Our target was a DUF5666 domain-containing protein from a Vulcanimicrobiota bacterium, possibly just one of its domains.

Here is the target sequence: MFSSIVRPSLGALFLAATLAPGLASASTVSASLVPDGTYVVQVEAVKDAQHALVLLPNGMETPLTATGSASFAKVKPHQQLRVSIIAGKTPVLAVTRR

And here is the starting nanobody, numbered sequentially along the chain: EVQLVESGGGLVQAGGSLRLSCAASGSISSILLQRWYRQAPGKQRELVASISSNGMIYYVDSVKGRFTISRDNAENTLYLQMNSLKPEDTAVYYCWDKLGDKGLVDYWGQGTQVTVSS

In silico complex, binder last:
Amino acid sequence: MFSSIVRPSLGALFLAATLAPGLASASTVSASLVPDGTYVVQVEAVKDAQHALVLLPNGMETPLTATGSASFAKVKPHQQLRVSIIAGKTPVLAVTRR
Amino acid sequence: EVQLVESGGGLVQAGGSLRLSCAASGSISSILLQRWYRQAPGKQRELVASISSNGMIYYVDSVKGRFTISRDNAENTLYLQMNSLKPEDTAVYYCWDKLGDKGLVDYWGQGTQVTVSS
């Protein structure tokens, strides 16, 4: 048992955030910190046509924001995508067939 | 609810091997991502290895070539084969599962101690 802290909604008392340093298990990185390039990722969740959470090849998760004509509308969890990340945004993406 | 139970830890001499298991029980629906973490005394918990539902695998550099993550979907069990163990691998090892059904929910095991003596 590594934490007795319940994750409360907004306005929670001081206990939750200050005593959970080991929760670096949320290995999430801002997309703005991902070097520009093309990546093969796995979809973890799709929030809407412009926003999805993905797993990067380095084991980190990142929220992606689709721009231009790119869209997550036909994307589902577990799918593998080829995405472009440029300045923290995803202007190009495609579901990979393999 | 899902419970994760690690096993296979223990005391081993440097150069030895251990195989950790993480058995999942309860209402297991759709596993998106599984990881092993470790935490040495006085240090922050660190990612060791991960495996995604579609087979993407990652290792931290310090364990590449020595550790192998795998899973048995029929038994709902995640494994970590640890070879060529070093004293710096001494830590409590935790398994972690993320399920994707009805919103992302993650679960932690209680941990298993690995101690590598020189």

Everything I say about structure and binding comes from computed predictions, with nothing measured.

We began with Ser52 to Asn, in the binder's CDR2, where the serine hydrogen-bonded to the target's Gln42. By prediction, this variant should bind less avidly than the starting nanobody, which remained our working design. No reliable pose emerged. Perhaps the longer amide could not make the bond within the space a hydroxyl occupied.

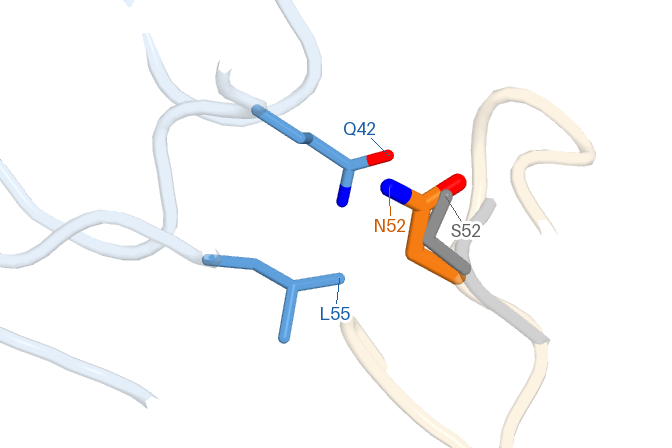
Ser52 to Asn beside Gln42 and Leu55, with the old side chain gray, the new one orange and target residues blue. Here and below, any dashes link polar atoms that lie close in one sampled model; the text goes by what most predictions agree on, which may be fewer bonds.

Next came Ile31 to Leu, in CDR1, where the isoleucine only grazed the target's His78. I'd call this swap a predicted loser for binding. The variant could not be placed with confidence, and so faint a contact doesn't explain why.

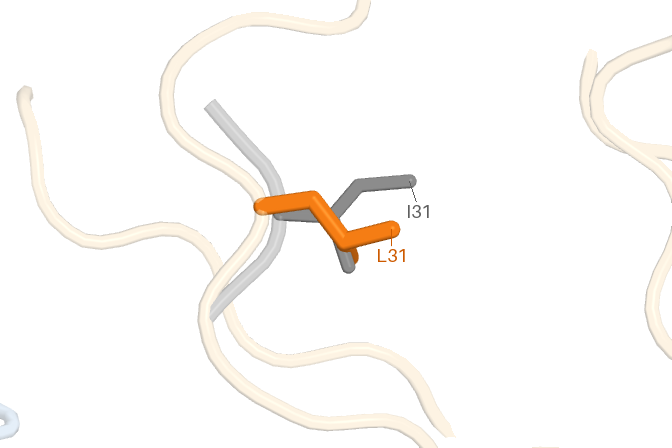
Ile31 to Leu, with no target residue near enough to draw.

Its neighbor was swapped next, Leu32 to Asp. The leucine lay against the target's Glu44 and His78, while its backbone hydrogen-bonded to Gln42. Carrying aspartate, the binder was predicted to bind worse than the working design. Its position became uncertain, possibly because a carboxylate gave up nonpolar packing and faced the like charge of Glu44.

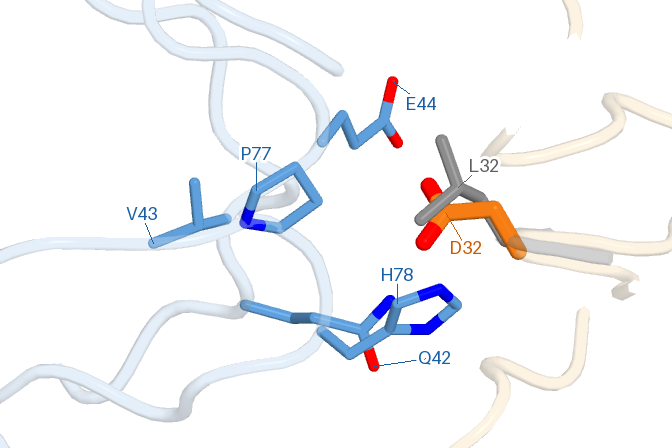
Leu32 to Asp among target residues Gln42, Glu44, Pro77 and His78.

Leu32 to Gln replaced that same leucine, resting on Glu44 and His78, with an uncharged amide. The modelled interface was plausibly less stable, and again lacked a dependable pose. Charge alone therefore seemed insufficient as an explanation, and I inferred a preference for a nonpolar side chain.

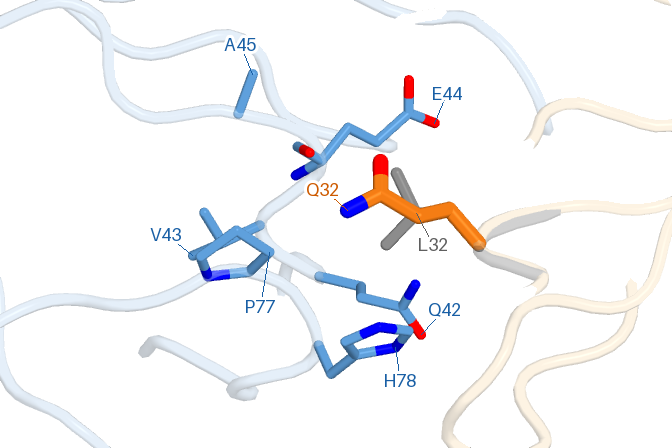
Leu32 to Gln near target residues Gln42, Glu44, Ala45 and His78.

Back in CDR2, we had Asn54 to Tyr. The asparagine sat against the target's Gln42, hydrogen-bonding to it through both side chain and backbone, and also bonded to the backbone of His78. Predicted binding after the swap was weaker. No clear arrangement was found, and the rigid ring may have been awkward to accommodate.

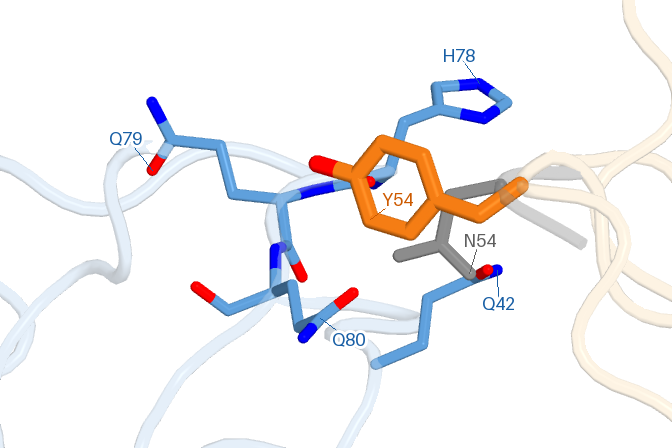
Asn54 to Tyr beside the target's Gln42, His78 and Gln80.

Asn54 to Val put a small hydrocarbon in place of that amide and its bonds to Gln42 and His78. The computed hold was neither appreciably tighter nor looser, so asparagine stayed. Valine kept the backbone bond and the packing against Gln42, suggesting that the side-chain hydrogen bonds were dispensable.

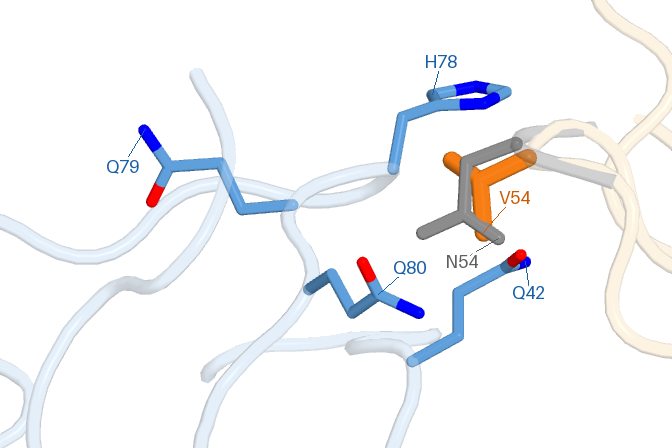
Asn54 to Val with target residues Gln42, His78 and Gln80.

Then came Ser30 to Asn, in CDR1, where the serine hydrogen-bonded to the target's His78. This binder was expected to bind more avidly, and it became the working design. Asparagine bonded to the same histidine. Its longer reach may have improved the geometry, though the contacts alone don't explain the gain.

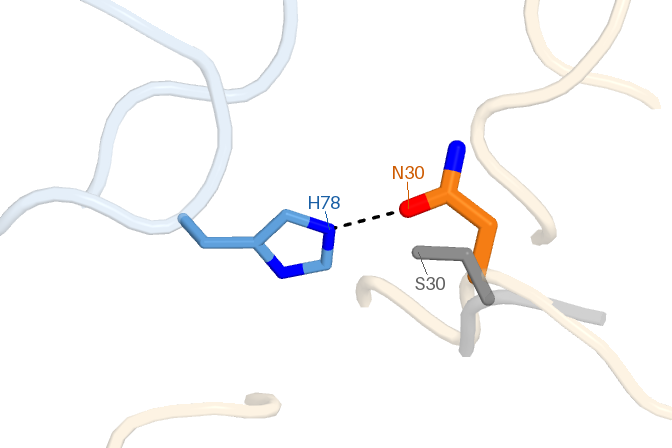
Ser30 to Asn next to the target's His78.

Met56 to Trp changed a CDR2 residue that lay across Val41 and Gln42 on a target strand. I'd call it a heavy loser for predicted binding. No trustworthy pose resulted. With its neighbors as they stood, the broad indole may have been unable to settle where flexible methionine had.

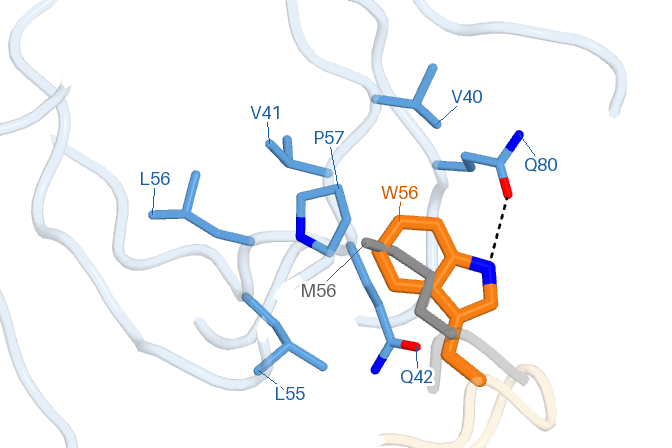
Met56 to Trp facing target residues Val40, Val41, Gln42 and Leu55.

In CDR1, Leu33 to Phe altered a hydrophobic contact with the target's Leu55. Carrying phenylalanine, the binder was predicted to bind far worse, and it had no settled placement. Both side chains are nonpolar, so I suspected the ring's size or shape.

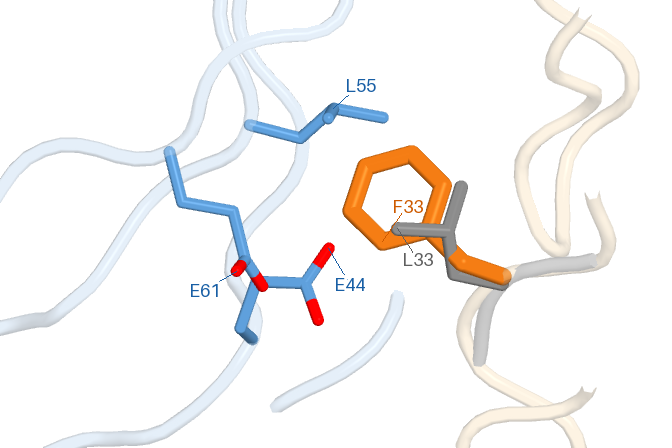
Leu33 to Phe near the target's Glu44, Leu55 and Glu61.

Met56 to Ile returned to the methionine covering the target's Val41 and Gln42. The modelled interface was plausibly much less stable, with no convincing pose. Isoleucine branches close to the backbone and may have lacked the reach; being hydrophobic was apparently not enough.

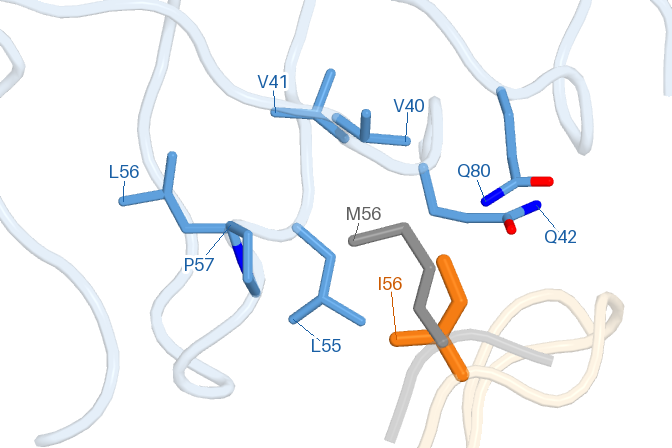
Met56 to Ile opposite target residues Val41, Gln42 and Leu55.

The next variant combined Asn30 to Asp, Leu32 to Ser and Tyr58 to Pro. Asn30 had bonded to the target's His78, Leu32 had touched Gln42, Glu44 and His78, and Tyr58, in CDR2, had rested on the target's Asn58 and Gly59. Predicted binding was far weaker, and the complex was poorly defined. Serine repeated the polar substitution at position 32, and proline could have distorted the backbone, but no swap could be singled out.

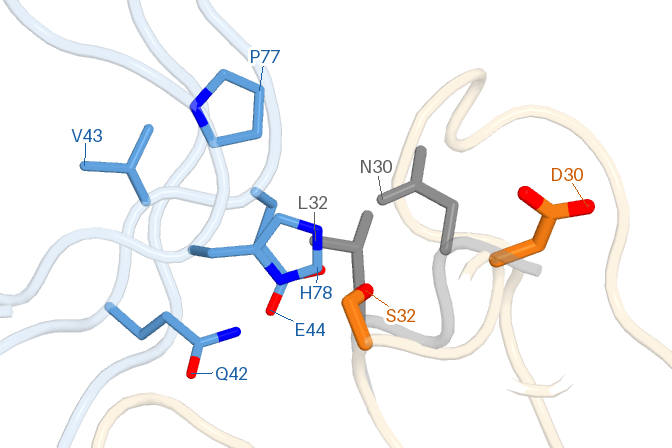
Leu32 to Ser and Asn30 to Asp around the target's Gln42, Glu44 and His78.

Ile31 to Tyr, Arg35 to Lys and Asn54 to Arg also came together. Ile31 had brushed the target's His78, and Arg35, in CDR1, had hydrogen-bonded to Ser27 and the Gly59 backbone. Asn54 had engaged Gln42, His78 and, in this model, the target's Arg98. The computed hold became much looser, without a credible pose. Lysine offers fewer bonding directions than arginine, and Arg54 might have been repelled by the target's arginine, but these causes could not be separated.

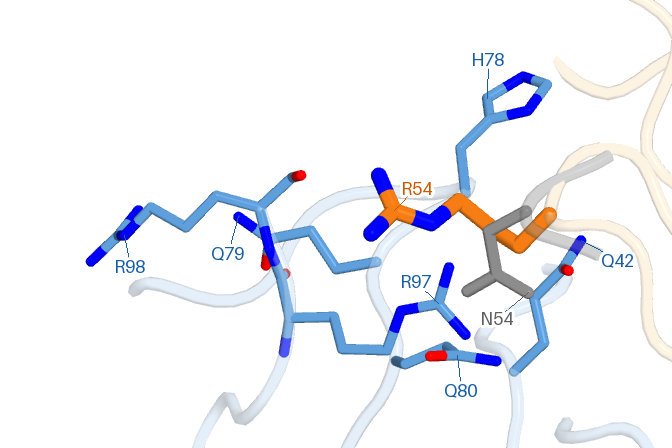
Asn54 to Arg near target residues Gln42, His78, Arg97 and Arg98.

Another variant joined Asn30 to His, Ser52 to Glu and Leu104 to Ile. The old residues had bonded to the target's His78, bonded to Gln42 and, from CDR3, leaned on Ala45, respectively. By prediction, this binder should bind far less avidly than the working design. It could not be positioned reliably. Enlarging Ser52 had already fared poorly, making glutamate a suspect, though not an isolated one.

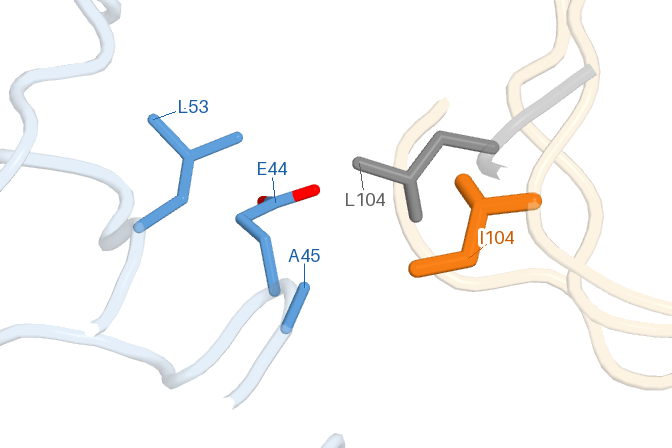
Leu104 to Ile beside the target's Glu44, Ala45 and Leu53.

Leu32 to Ile revisited the leucine lying on the target's Glu44 and His78, its backbone bonded to Gln42. I'd call this about neutral for predicted binding, and leucine was retained. Isoleucine preserved those contacts and added Pro77, while the pose shifted and the binder's Lys98 gained a salt bridge with Glu44. That fitted the idea that position 32 favored an aliphatic side chain.

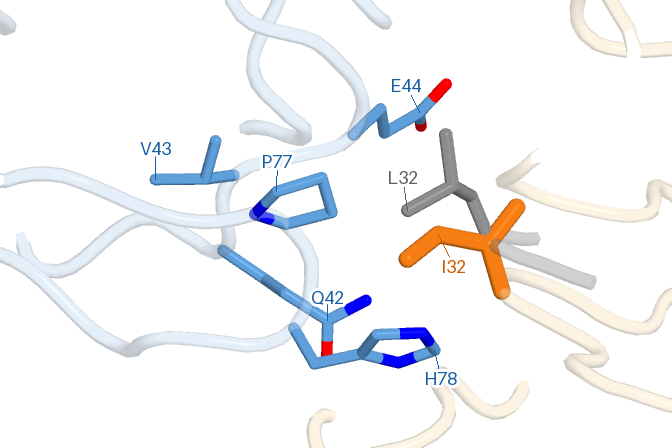
Leu32 to Ile among target residues Gln42, Glu44, Pro77 and His78.

Tyr58 to Leu replaced the binder's ring over the target's loop residue Asn58 and the adjoining Gly59. Carrying leucine, the binder was expected to bind much worse, and its pose was unresolved. Glycine leaves the backbone exposed, and a flat ring probably covered that surface better than a branched chain could.

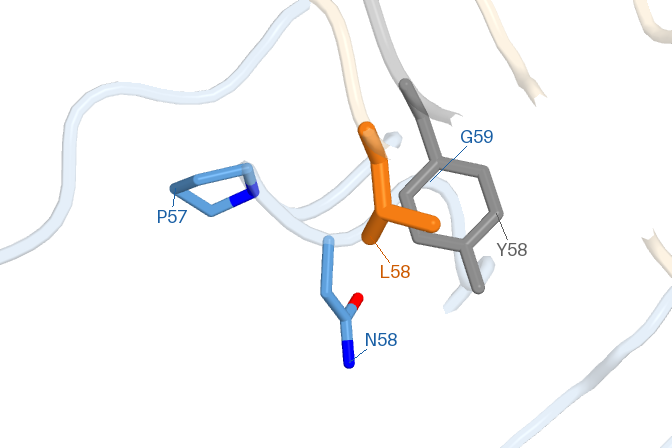
Tyr58 to Leu over the target's Pro57, Asn58 and Gly59.

Asn30 to Thr exchanged the amide bonded to the target's His78 for a hydroxyl. The modelled interface was plausibly far less stable, with no firm placement. Serine had managed that bond with a hydroxyl too, so threonine's extra methyl may have interfered, although that was only a guess.

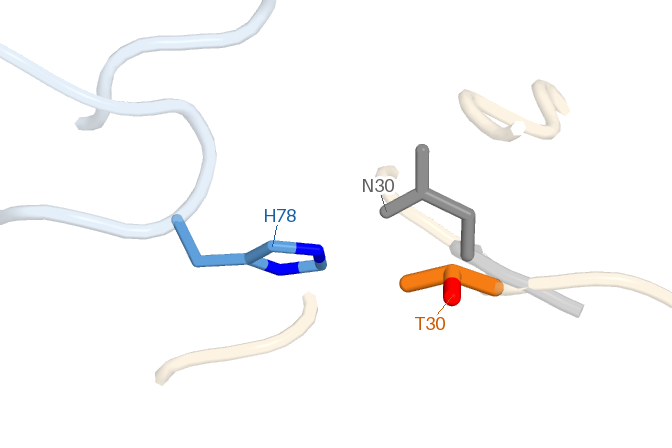
Asn30 to Thr beside the target's His78.

In CDR3, Lys98 to Arg changed the binder's salt-bridge partner for the target's Glu61. Predicted binding was stronger, and arginine entered the working design. The bridge persisted, the pose shifted, and the framework's Tyr37 gained a hydrogen bond to the target's Ser27. Arginine's broad guanidinium group may have suited this acidic patch better than lysine's amine.

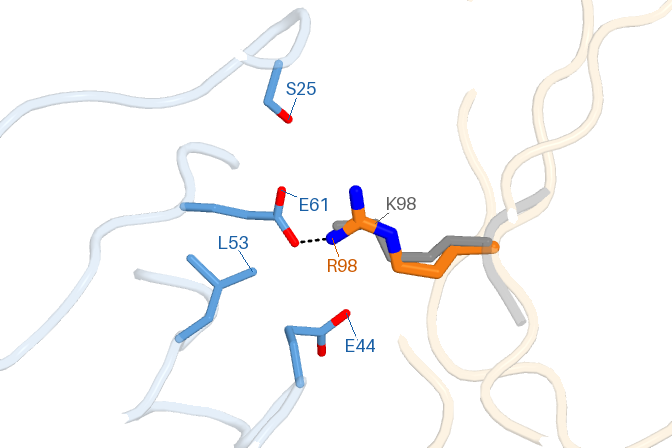
Lys98 to Arg with target residues Ser25, Glu44, Leu53 and Glu61.

Then we had Leu33 to Val, Asn54 to Asp and Leu104 to Asp together. The leucines had contacted the target's Leu55 and Ala45, respectively, and the asparagine had bonded and packed against Gln42. The computed hold was far looser, and no pose was convincing. Lost nonpolar contact or added negative charge on an acidic face could each have contributed.

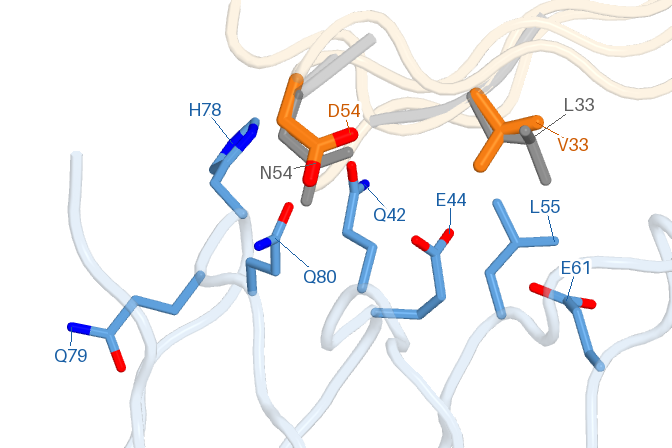
Asn54 to Asp and Leu33 to Val near the target's Gln42, Glu44, Leu55 and His78.

Asn54 to Leu, Met56 to Trp and Gly100 to Val formed another combination. Asn54 had bonded to the target's Gln42, Met56 had covered Val41 and Gln42, and Gly100, in CDR3, had made no lasting contact. This binder was expected to bind more avidly, and all three swaps were kept.

Leu54 gave up the hydrogen bonds and nestled against the target's Gln42 and Gln80. Trp56 spread over Val40, Val41, Gln42, Leu55, Leu56, Pro57 and Gln80, while Val100 reached Pro77 and His78. As the pose shifted, the binder's Arg35 gained a salt bridge with Glu61 and Leu104 met Glu44, while Leu32 lost its backbone bond to Gln42 and Leu47 left Gly59. Wider nonpolar packing probably helped, but no one swap earned the credit. Tryptophan alone had fared very poorly on an earlier design, so its fit seemed to depend on the accompanying changes or on Arg98 in the binder.

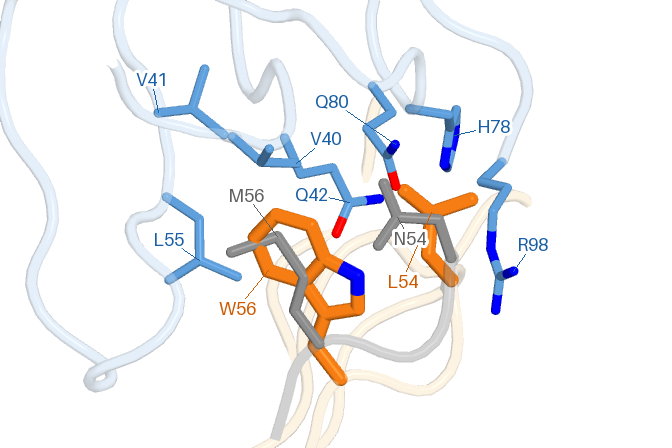
Met56 to Trp and Asn54 to Leu against target residues Val40, Val41, Gln42, Leu55 and Gln80.

That variant was the best overall, with a confidently modelled interface and far better predicted binding than the start. It carried Asn30, Leu54, Trp56, Arg98 and Val100.

Here is its sequence: EVQLVESGGGLVQAGGSLRLSCAASGSISNILLQRWYRQAPGKQRELVASISSLGWIYYVDSVKGRFTISRDNAENTLYLQMNSLKPEDTAVYYCWDRLVDKGLVDYWGQGTQVTVSS

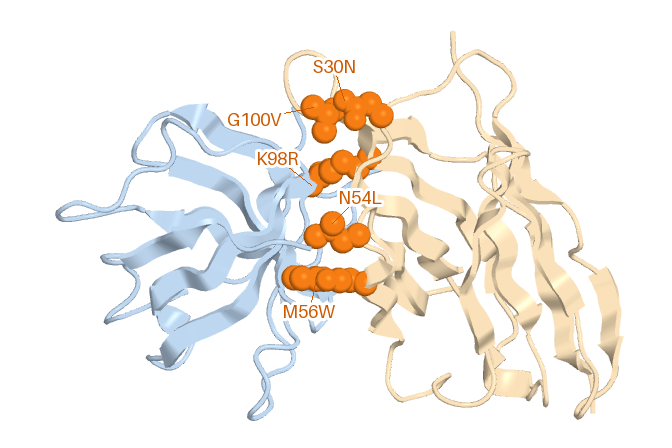
The whole final complex, with the target pale blue, the binder pale orange and side chains differing from the start as orange spheres.

So what did this target want? The predictions favored a polar core, with the binder's Ser52 and Ser53 bonding to the target's Gln42, and Ser53 and Asn30 to His78. They favored positive charge opposite the target's glutamates, with the binder's Arg98 bridging Glu44 and Glu61, and Arg35 reaching Glu61 and the Gly59 backbone.

Around these, they favored well-fitted packing: leucine or isoleucine at binder position 32 against Glu44 and His78, Leu33 on Leu55, Tyr58 over Asn58 and Gly59, and Leu104 on Glu44 and Ala45. Leu54, Trp56 and Val100 extended that coverage, but were supported only as a set.

The predictions argued against enlarging Ser52, polar side chains at 32, aromatic rings at 33 or 54, and removing the ring at 58. They also disfavored threonine at 30, leucine at 31, and isoleucine or an unaccompanied tryptophan at 56. Here, even a conservative swap seemed to need the right shape and the right neighbors.